Substitutions in a nanobody designed against TrkA

The target was the potassium transporter TrkA from Halococcus: MVAVVVVVDRGGPIGGALASRIVDDTGQVIFLDGNEHAVERASDAGVDARTVDSSRAGVFDGDGIERADLGLVVSPEDGHNLLVGQFLRLRGVERVVGLVNDPANLDAFAGAGIEPVCATSTLTGVLDARRREPRVGVRSGTTETTVEPHETDEPSRTDDRERLRSDGGRVRPSG

The starting nanobody, numbered sequentially along its chain, was: DVQLVESGGGLVQPGGSLRLSCAASESIRGIPLLAWYRQGPGEQRELVAVINNFGHTMYADSVKGRFTISRDNAKNMVYLLMSNLRPEDTAVYYCNRDENAPWGQGTQVTVSS

Predicted structure:
């Protein structure tokens, strides 16, 4: 069964990219943004994308939105994400995930029944994982076989089993 | 249980203004969403305005630009300031925290010459 996903952004870079990934993978996504260029790019990628003013409650009465199984609110503005997420739940969307840009707002999202994804924690985790990946050896006399920096106080990631713990958010810039 | 009691309705001429009040029996500080709804004669109840605990708001298309929802956590009050009223705004207005919570008596707003 294909889940219907609503993605809401407000001029940020994440919404359209996320919607395009979802439509490529599972097929049913509605993308809402006030930025016409973001909407146009998503439409070109096959997404049901709609230009909206998300300060107007009526935009969430549109075809398909009430049937969404999941709401993803991913704009750069935490206040917008929280309000839109809360409104989606009011309209019957049972699961809402919200991007939280300022960690101070995490409790507000959780308290509203919106699953938070903290941008700060996610990005710092990925960046730290990249810092730990081994680099081409320089003058090391040891046989380097690990992907982490060699021989700190903790051979984290060295023993081939624990050094990649939960680094699943590894970001690949489309480069 | 938080009880929400609406007041401030009345008869007003088209183009007029009216301020509705919603008094809560307990603190509203922890209520993440508060909303005004309305039900016109023979119609289904519809959402009018929503405000969250951070002061962000949404409005039905039919009232955006004319109505303003606000909340005063210190006084346990929610308000709806209605401006430029039209006959189509005639309805019983209700304050509630969600559609599954018990409804109050509402307050009647009648816009008529």
């Amino acid at each position: 069964m294909v889940a219907v996903v609503v993605v809401v952004d407000r001029g940020g870079p994440i919404g359209g990219a996320l919607a395009s990934r979802i439509v490529d993978d599972t097929g049913q996504v509605i993308f809402l943004d006030g930025n016409e260029h973001a909407v146009e790019r998503a439409s070109d990628a096959g997404v049901d994308a709609r230009t909206v003013d998300s300060s107007r409650a009526g935009v969430f009465d549109g075809d398909g939105i009430e049937r969404a199984d999941l709401g993803l609110v991913v704009s750069p503005e935490d206040g917008h994400n929280l309000l839109v997420g809360q409104f989606l739940r009011l309209r019957g969307v049972e699961r809402v995930v919200g991007l939280v840009n300022d960690p101070a707002n995490l409790d507000a999202f959780a308290g509203a029944g919106i699953e938070p994804v903290c941008a700060t924690s996610t990005l710092t985790g990925v960046l730290d994982a990249r810092r730990r990946e081994p680099r081409v050896g320089v003058r090391s006399g040891t046989t380097e076989t690990t992907v982490e920096p060699h021989e700190t106080d903790e051979p984290s990631r060295t023993d081939d089993r624990e050094r990649l713990r939960s680094d699943g958010g590894r970001v690949r810039p489309s480069g | 249980d938080v009880q929400l009691v609406e007041s401030g309705g009345g008869l007003v001429q088209p183009g007029g203004s009216l301020r509705l009040s919603c008094a809560a029996s307990e603190s509203i500080r922890g209520i993440p969403l508060l909303a005004w709804y309305r039900q016109g004669p023979g119609e289904q109840r519809e959402l009018v305005a929503v405000i969250n605990n951070f002061g962000h708001t949404m409005y039905a298309d039919s009232v955006k630009g004319r109505f303003t929802i606000s909340r005063d956590n210190a006084k346990n009050m929610v308000y709806l300031l209605m401006s430029n009223l039209r006959p189509e705004d005639t309805a019983v207005y209700y304050c509630n925290r969600d559609e599954n919570a018990p409804w109050g008596q509402g307050t009647q707003v009648t816009v008529s010459s």

All structures and binding effects were predicted by computer, and none was measured.

The first variant was p.Asn52Thr + p.Tyr59Arg, both in the binder's CDR2. Asn52 had rested on target Leu83 and hydrogen-bonded to target Gln86, while the backbone of Tyr59 had bonded to that of target Ala57. Applied to the starting design, the pair was predicted to be detrimental to binding and was dropped. No reliable complex emerged. The shorter threonine may have been unable to reach target Gln86.

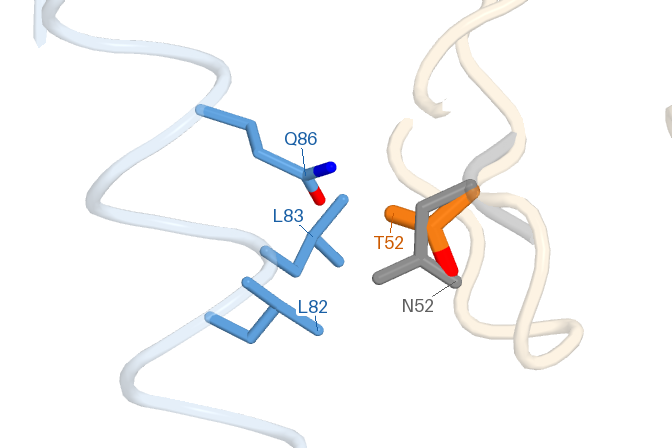
The p.Asn52Thr substitution on the earlier pose near target Leu83 and Gln86, with the old side chain gray, the new one orange and target residues blue. The close-ups each come from a single predicted structure, whose polar contacts are dashed; the text goes by what most predictions agree on, which may be fewer bonds.

In p.Val50Ser + p.Tyr59Lys, the valine had touched target Phe87, and the tyrosine had made the backbone bond to target Ala57. With the starting design as the baseline, the pair lowered predicted affinity and was discarded. The binding geometry became uncertain. A small, polar serine was plausibly a poor partner for an aromatic ring.

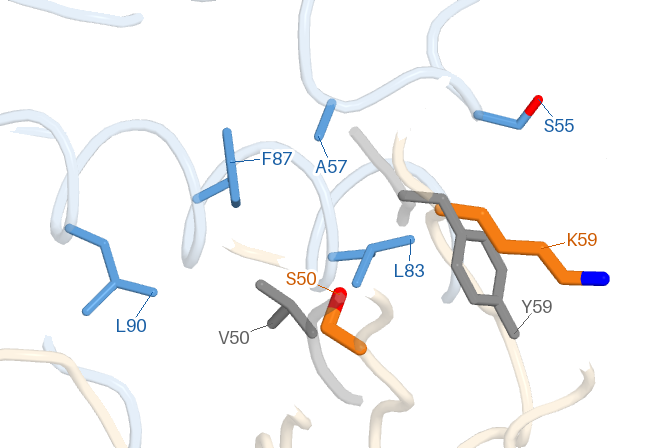
The p.Val50Ser + p.Tyr59Lys substitutions with target Ser55, Ala57 and Phe87.

Next came p.Phe54Trp + p.Tyr59Lys. Binder Phe54, in CDR2, had lain against target Leu82 and Ala108, with Tyr59 bonded to target Ala57. This variant's predicted affinity rose above that of the starting design, making it the best design so far. Trp54 kept the old contacts and added target Asp78, Gly79 and Asn105, while Lys59 made backbone bonds to target Ser55 and Ala57. The larger ring probably covered more of the helical surface, although neither substitution was tested alone.

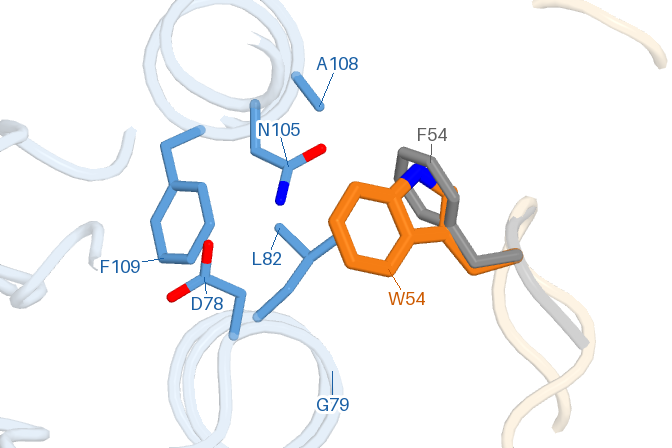
The p.Phe54Trp substitution with target Asp78, Gly79, Leu82, Asn105 and Ala108.

The p.Leu33Phe + p.Arg97Gly variant replaced a CDR1 leucine that had contacted target Gln86 and Leu90, and a CDR3 arginine that had grazed the same Leu90. Predicted affinity worsened greatly, and the pair was rejected. The binder could not be placed with confidence. Phenylalanine may have crowded the interface, or glycine may have loosened the base of CDR3.

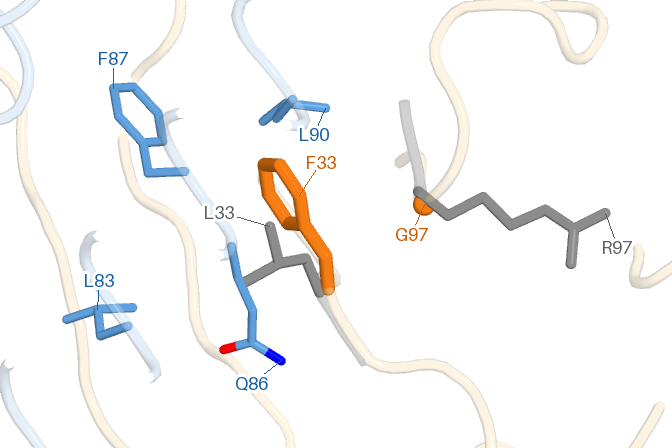
The p.Leu33Phe + p.Arg97Gly substitutions on the earlier pose, with target Gln86 and Leu90.

In p.His56Leu + p.Lys59Tyr, the CDR2 histidine had sat against target Gly79 and Leu83, and the lysine's backbone had bonded to target Ser55 and Ala57. The prediction was an improvement on the best design so far, and both substitutions were carried forward. Each new residue kept the same partners. Leucine may have suited the nonpolar patch better than histidine, but the restored tyrosine could also have contributed.

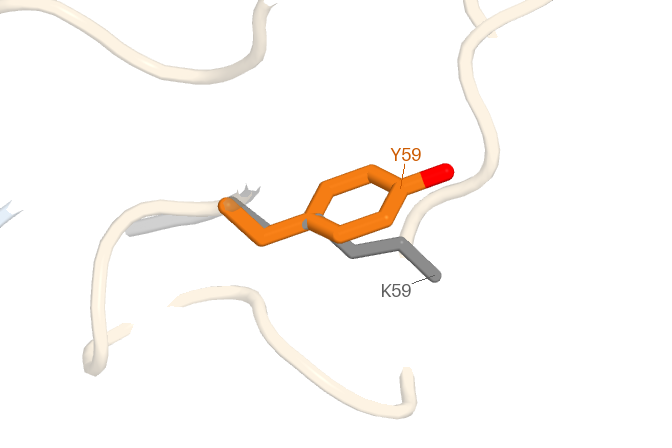
The p.Lys59Tyr substitution, with no target residue near enough to be drawn.

The p.Trp54Leu + p.Leu56His variant altered the tryptophan spanning target Asp78, Gly79, Leu82, Asn105 and Ala108, and the leucine on target Gly79 and Leu83. In this binder, the pair was predicted to harm binding and was not kept. Leu54 no longer reached target Asp78 or Ala108, while His56 added target His80. Reduced coverage at position 54 and greater polarity at 56 were both plausible causes.

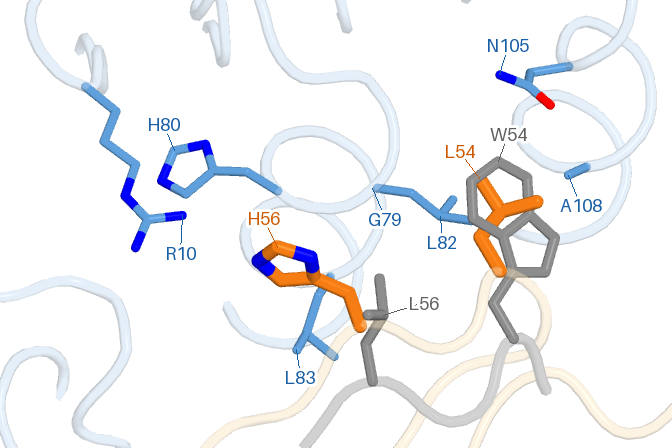
The p.Trp54Leu + p.Leu56His substitutions with target Gly79, His80, Leu82, Leu83 and Ala108.

Before p.Leu33Glu + p.Asn52Thr, the leucine had touched target Gln86 and Leu90, and the asparagine had engaged target Leu83 and Gln86. Relative to the best design so far, the pair sharply lowered predicted affinity and was set aside. No dependable pose was found. A charge beside target Leu90 may have been costly, as may the loss of the asparagine's amide.

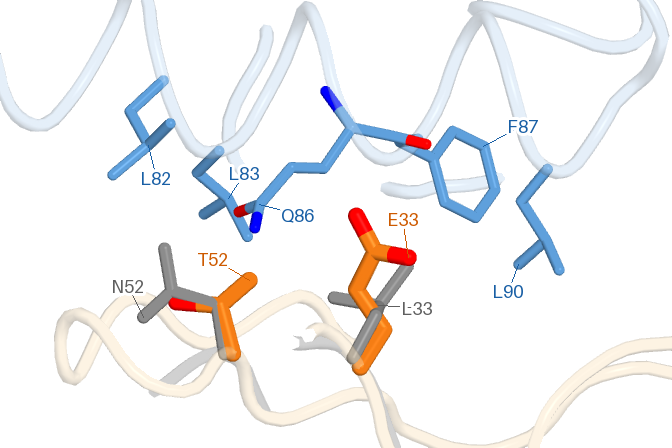
The p.Leu33Glu + p.Asn52Thr substitutions on the earlier pose, with target Leu83, Gln86 and Leu90.

The p.Asn53Asp + p.Trp54Phe variant changed neighbours in CDR2. Asn53 had only brushed target Gln86, whereas Trp54 had covered the broad patch around target Leu82. Expected affinity sank far below that of the best design so far, which was retained. Asp53 had no lasting partner, and Phe54 touched only target Ala108. The binder shifted, separating Leu33 from target Leu90 and breaking the bond from Asn52 to target Gln86. Phenylalanine had been compatible with that bond in the starting design, so the new charge may have contributed.

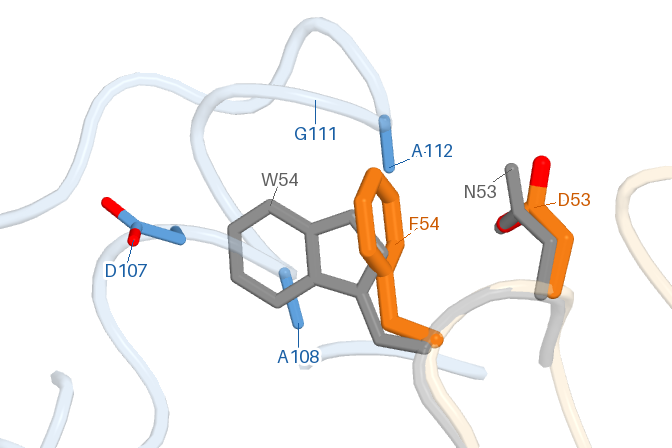
The p.Asn53Asp + p.Trp54Phe substitutions, with the old binder laid onto the new pose near target Ala108 and Ala112.

In p.Leu56Ile + p.Asp98Phe, the leucine had covered target Gly79 and Leu83, and the CDR3 aspartate had scarcely reached target Leu90. The computed result was a regression from the best design so far, and the pair was dropped. Ile56 kept the same partners and Phe98 met target Phe87 and Arg91, but the binder moved. Its framework Leu47 left target Phe87, and Trp54 left target Asp78 and Gly79. The new contacts apparently came at the expense of established ones.

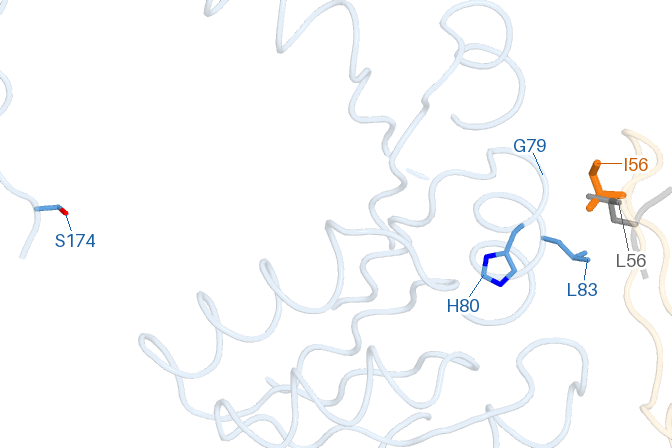
The p.Leu56Ile substitution with target Gly79, His80 and Leu83.

The p.Asn53Arg + p.Gly55Ala variant replaced the asparagine that had skimmed target Gln86 and a CDR2 glycine with no steady partner. Modelled affinity worsened markedly, and neither substitution was kept. Arg53 just reached target Ala108, and Ala55 made no lasting contact. Binder Glu99 gained target Leu90, but Trp54 lost target Asp78. Asparagine and glycine often suit tight turns, so replacing them may have strained the loop carrying Trp54.

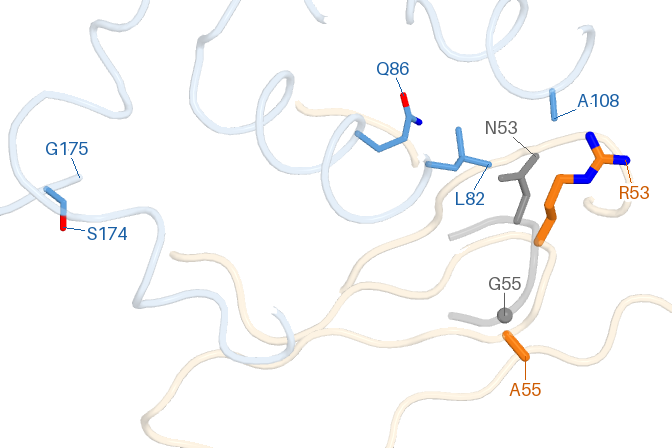
The p.Asn53Arg + p.Gly55Ala substitutions with target Leu82, Gln86 and Ala108.

The single substitution p.Pro32Asn replaced a CDR1 proline that had made glancing contact with target Gln86. Applied to this binder, it was predicted to benefit binding, and it joined the best design so far. Asn32 settled against target Ala112. The gain belonged to this substitution alone, and may have come from the new contact or from freeing the backbone of proline's constraint.

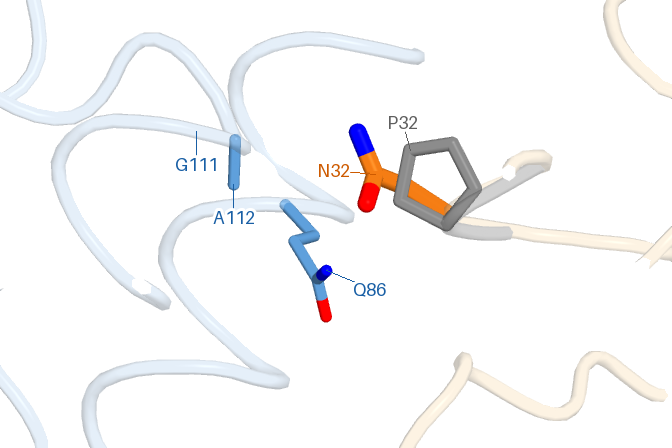
The p.Pro32Asn substitution with target Gln86, Gly111 and Ala112.

In p.Asn32Val + p.Tyr59Trp, the asparagine had touched target Ala112, and the tyrosine had made backbone bonds to target Ser55 and Ala57. With the best design so far as the baseline, the pair lowered predicted affinity and was discarded. Both new residues preserved those contacts, but the binder's framework Lys64 lost its hydrogen bond to target Ser55 and its contact with target Arg56. Tryptophan may have displaced the lysine, and branched valine may have fitted CDR1 less well.

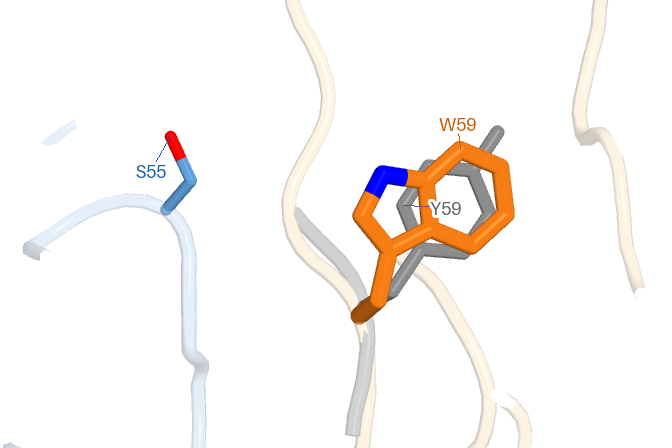
The p.Tyr59Trp substitution with target Ser55.

The p.Leu33Thr + p.Leu56Trp variant exchanged two leucines, the first on target Gln86 and Leu90 and the second on target Gly79 and Leu83. Its expected affinity fell far below that of the best design so far, and it was rejected. Thr33 hydrogen-bonded to target Gln86 but left Leu90, while Trp56 lay on target Arg10, Glu77, Gly79 and His80, away from Leu83. Binder Asn52 traded its usual partners for a bond to the backbone of target Gly79. Val50 gained target Leu83 and Trp54 bonded to target Asn105, but these additions apparently could not replace the original fit.

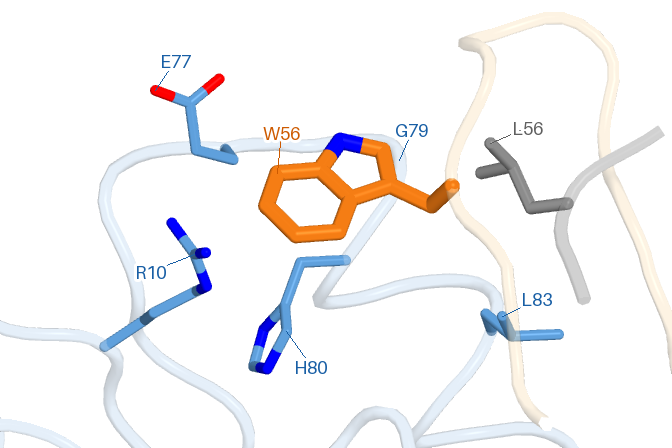
The p.Leu56Trp substitution with target Arg10, Glu77, Gly79 and His80.

Before p.Asn52Ala + p.Thr57Leu, the asparagine had lain on target Leu83 and bonded to target Gln86, while the CDR2 threonine had lightly touched target Ser55 and Leu83. Predicted affinity worsened severely, and the pair was dropped. The modelled complex was too uncertain to interpret. Alanine's side chain cannot hydrogen-bond, which offered a likely reason, though Leu57 could have shared the blame.

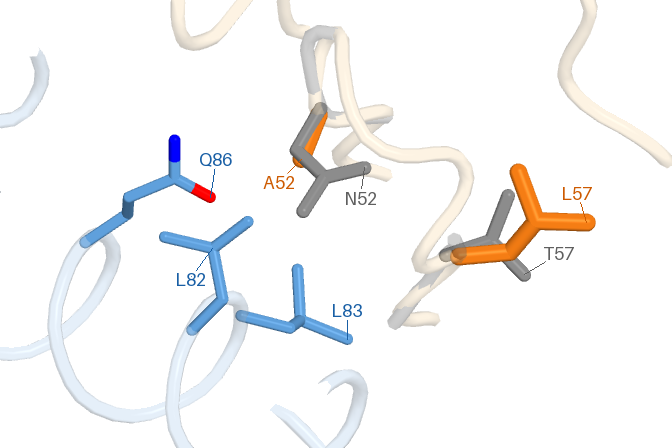
The p.Asn52Ala + p.Thr57Leu substitutions on the earlier pose, with target Leu83 and Gln86.

The single substitution p.Asp98Gly removed a CDR3 side chain at a position that had only grazed target Leu90. The prediction was a large regression from the best design so far, so the aspartate stayed. Gly98 made the same faint contact, leaving the result unexplained by the interface. The aspartate may have helped hold CDR3 in shape.

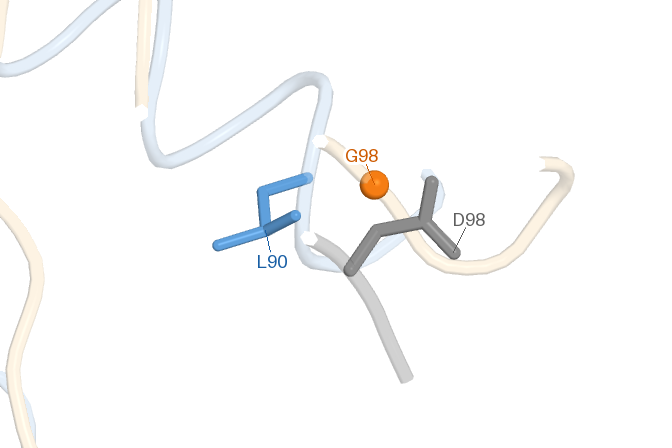
The p.Asp98Gly substitution with target Leu90.

In p.Asn32Asp + p.Met58Val, the asparagine had met target Ala112, and the CDR2 methionine had nestled among target Ser55, Ala57, Phe60, Leu83, Val84 and Phe87. The pair was predicted to be highly detrimental to binding and was not kept. No trustworthy pose resulted. Valine was probably too short to fill this largely hydrophobic pocket, although the charge on Asp32 may also have mattered.

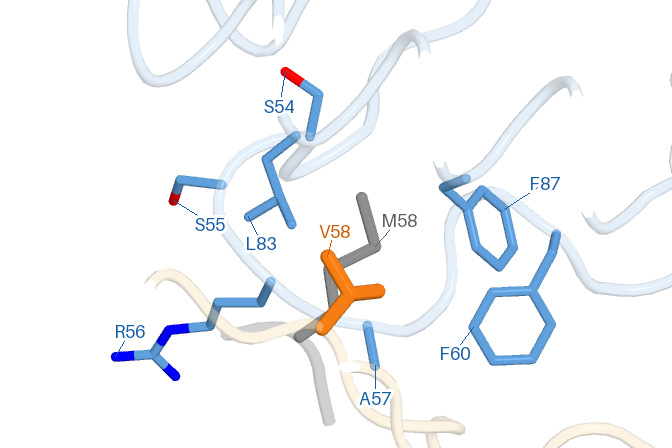
The p.Met58Val substitution with target Ala57, Phe60, Leu83 and Phe87.

The p.Leu33Lys + p.Asn52Tyr variant altered two partners of target Gln86, which had also touched target Leu90 and Leu83, respectively. Against the best design so far, the pair greatly lowered computed affinity and was discarded. The binder's placement was unresolved. A long, charged lysine and a bulky tyrosine probably fitted poorly where compact residues had met the target helix.

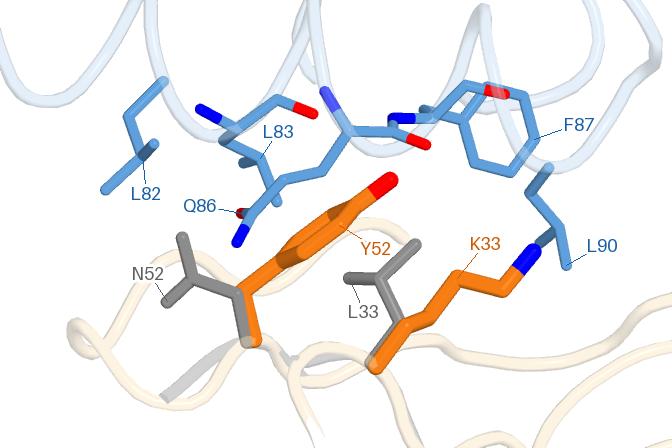
The p.Leu33Lys + p.Asn52Tyr substitutions on the earlier pose, with target Leu83, Gln86 and Leu90.

In p.Gly30Ser + p.Tyr59Trp, the CDR1 glycine had lacked a steady partner, and the tyrosine had made backbone bonds to target Ser55 and Ala57. This variant's predicted affinity rose above that of the best design so far, and both substitutions were kept. Ser30 made no lasting contact, while Trp59 retained the backbone bonds and also leaned on target Ser55. Binder Lys64 again lost target Ser55 and Arg56, suggesting that this loss alone had not caused the earlier setback with Val32. Serine may have steadied CDR1, but its effect could not be separated from tryptophan's.

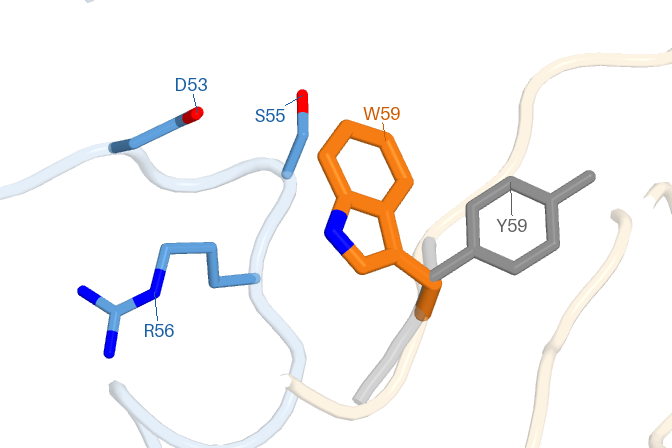
The p.Tyr59Trp substitution with target Asp53, Ser55 and Arg56.

The best design overall carried p.Gly30Ser + p.Pro32Asn + p.Phe54Trp + p.His56Leu + p.Tyr59Trp. It had a confidently modelled interface and was predicted to bind far better than the starting design.

Its sequence was: DVQLVESGGGLVQPGGSLRLSCAASESIRSINLLAWYRQGPGEQRELVAVINNWGLTMWADSVKGRFTISRDNAKNMVYLLMSNLRPEDTAVYYCNRDENAPWGQGTQVTVSS

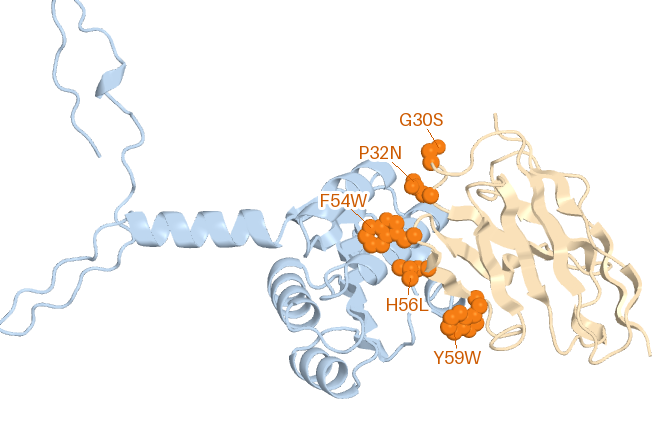
The whole final complex, with the target pale blue, the binder pale orange and side chains that differ from the start as orange spheres.

The predictions favored an interface carried mainly by CDR2. They preferred a broad aromatic ring at binder position 54, over target Leu82 and Ala108, and leucine at 56, against target Gly79 and Leu83. A long, flexible methionine at 58 suited the pocket by target Phe60, Val84 and Phe87, while the binder's aliphatic Leu33, Leu47 and Val50 covered target Leu90 and Phe87. Small amides suited target Gln86, which bonded to binder Asn52 and Asn53 in the final model, and asparagine was preferred to proline at 32, beside target Ala112. Position 59 bonded through its backbone and accepted several side chains. Salt bridges from binder Asp61 to target Arg56 and from binder Glu99 to target Arg91 completed the interface.

The predictions disfavored replacing binder Leu33 or Asn52, charging position 53, shrinking 54 or 58, enlarging 56, and putting glycine at 97 or 98, although most of this evidence came from paired substitutions. On the whole, they favored extending contact while preserving the existing pose, and treating loop residues with care even where they hardly met the target.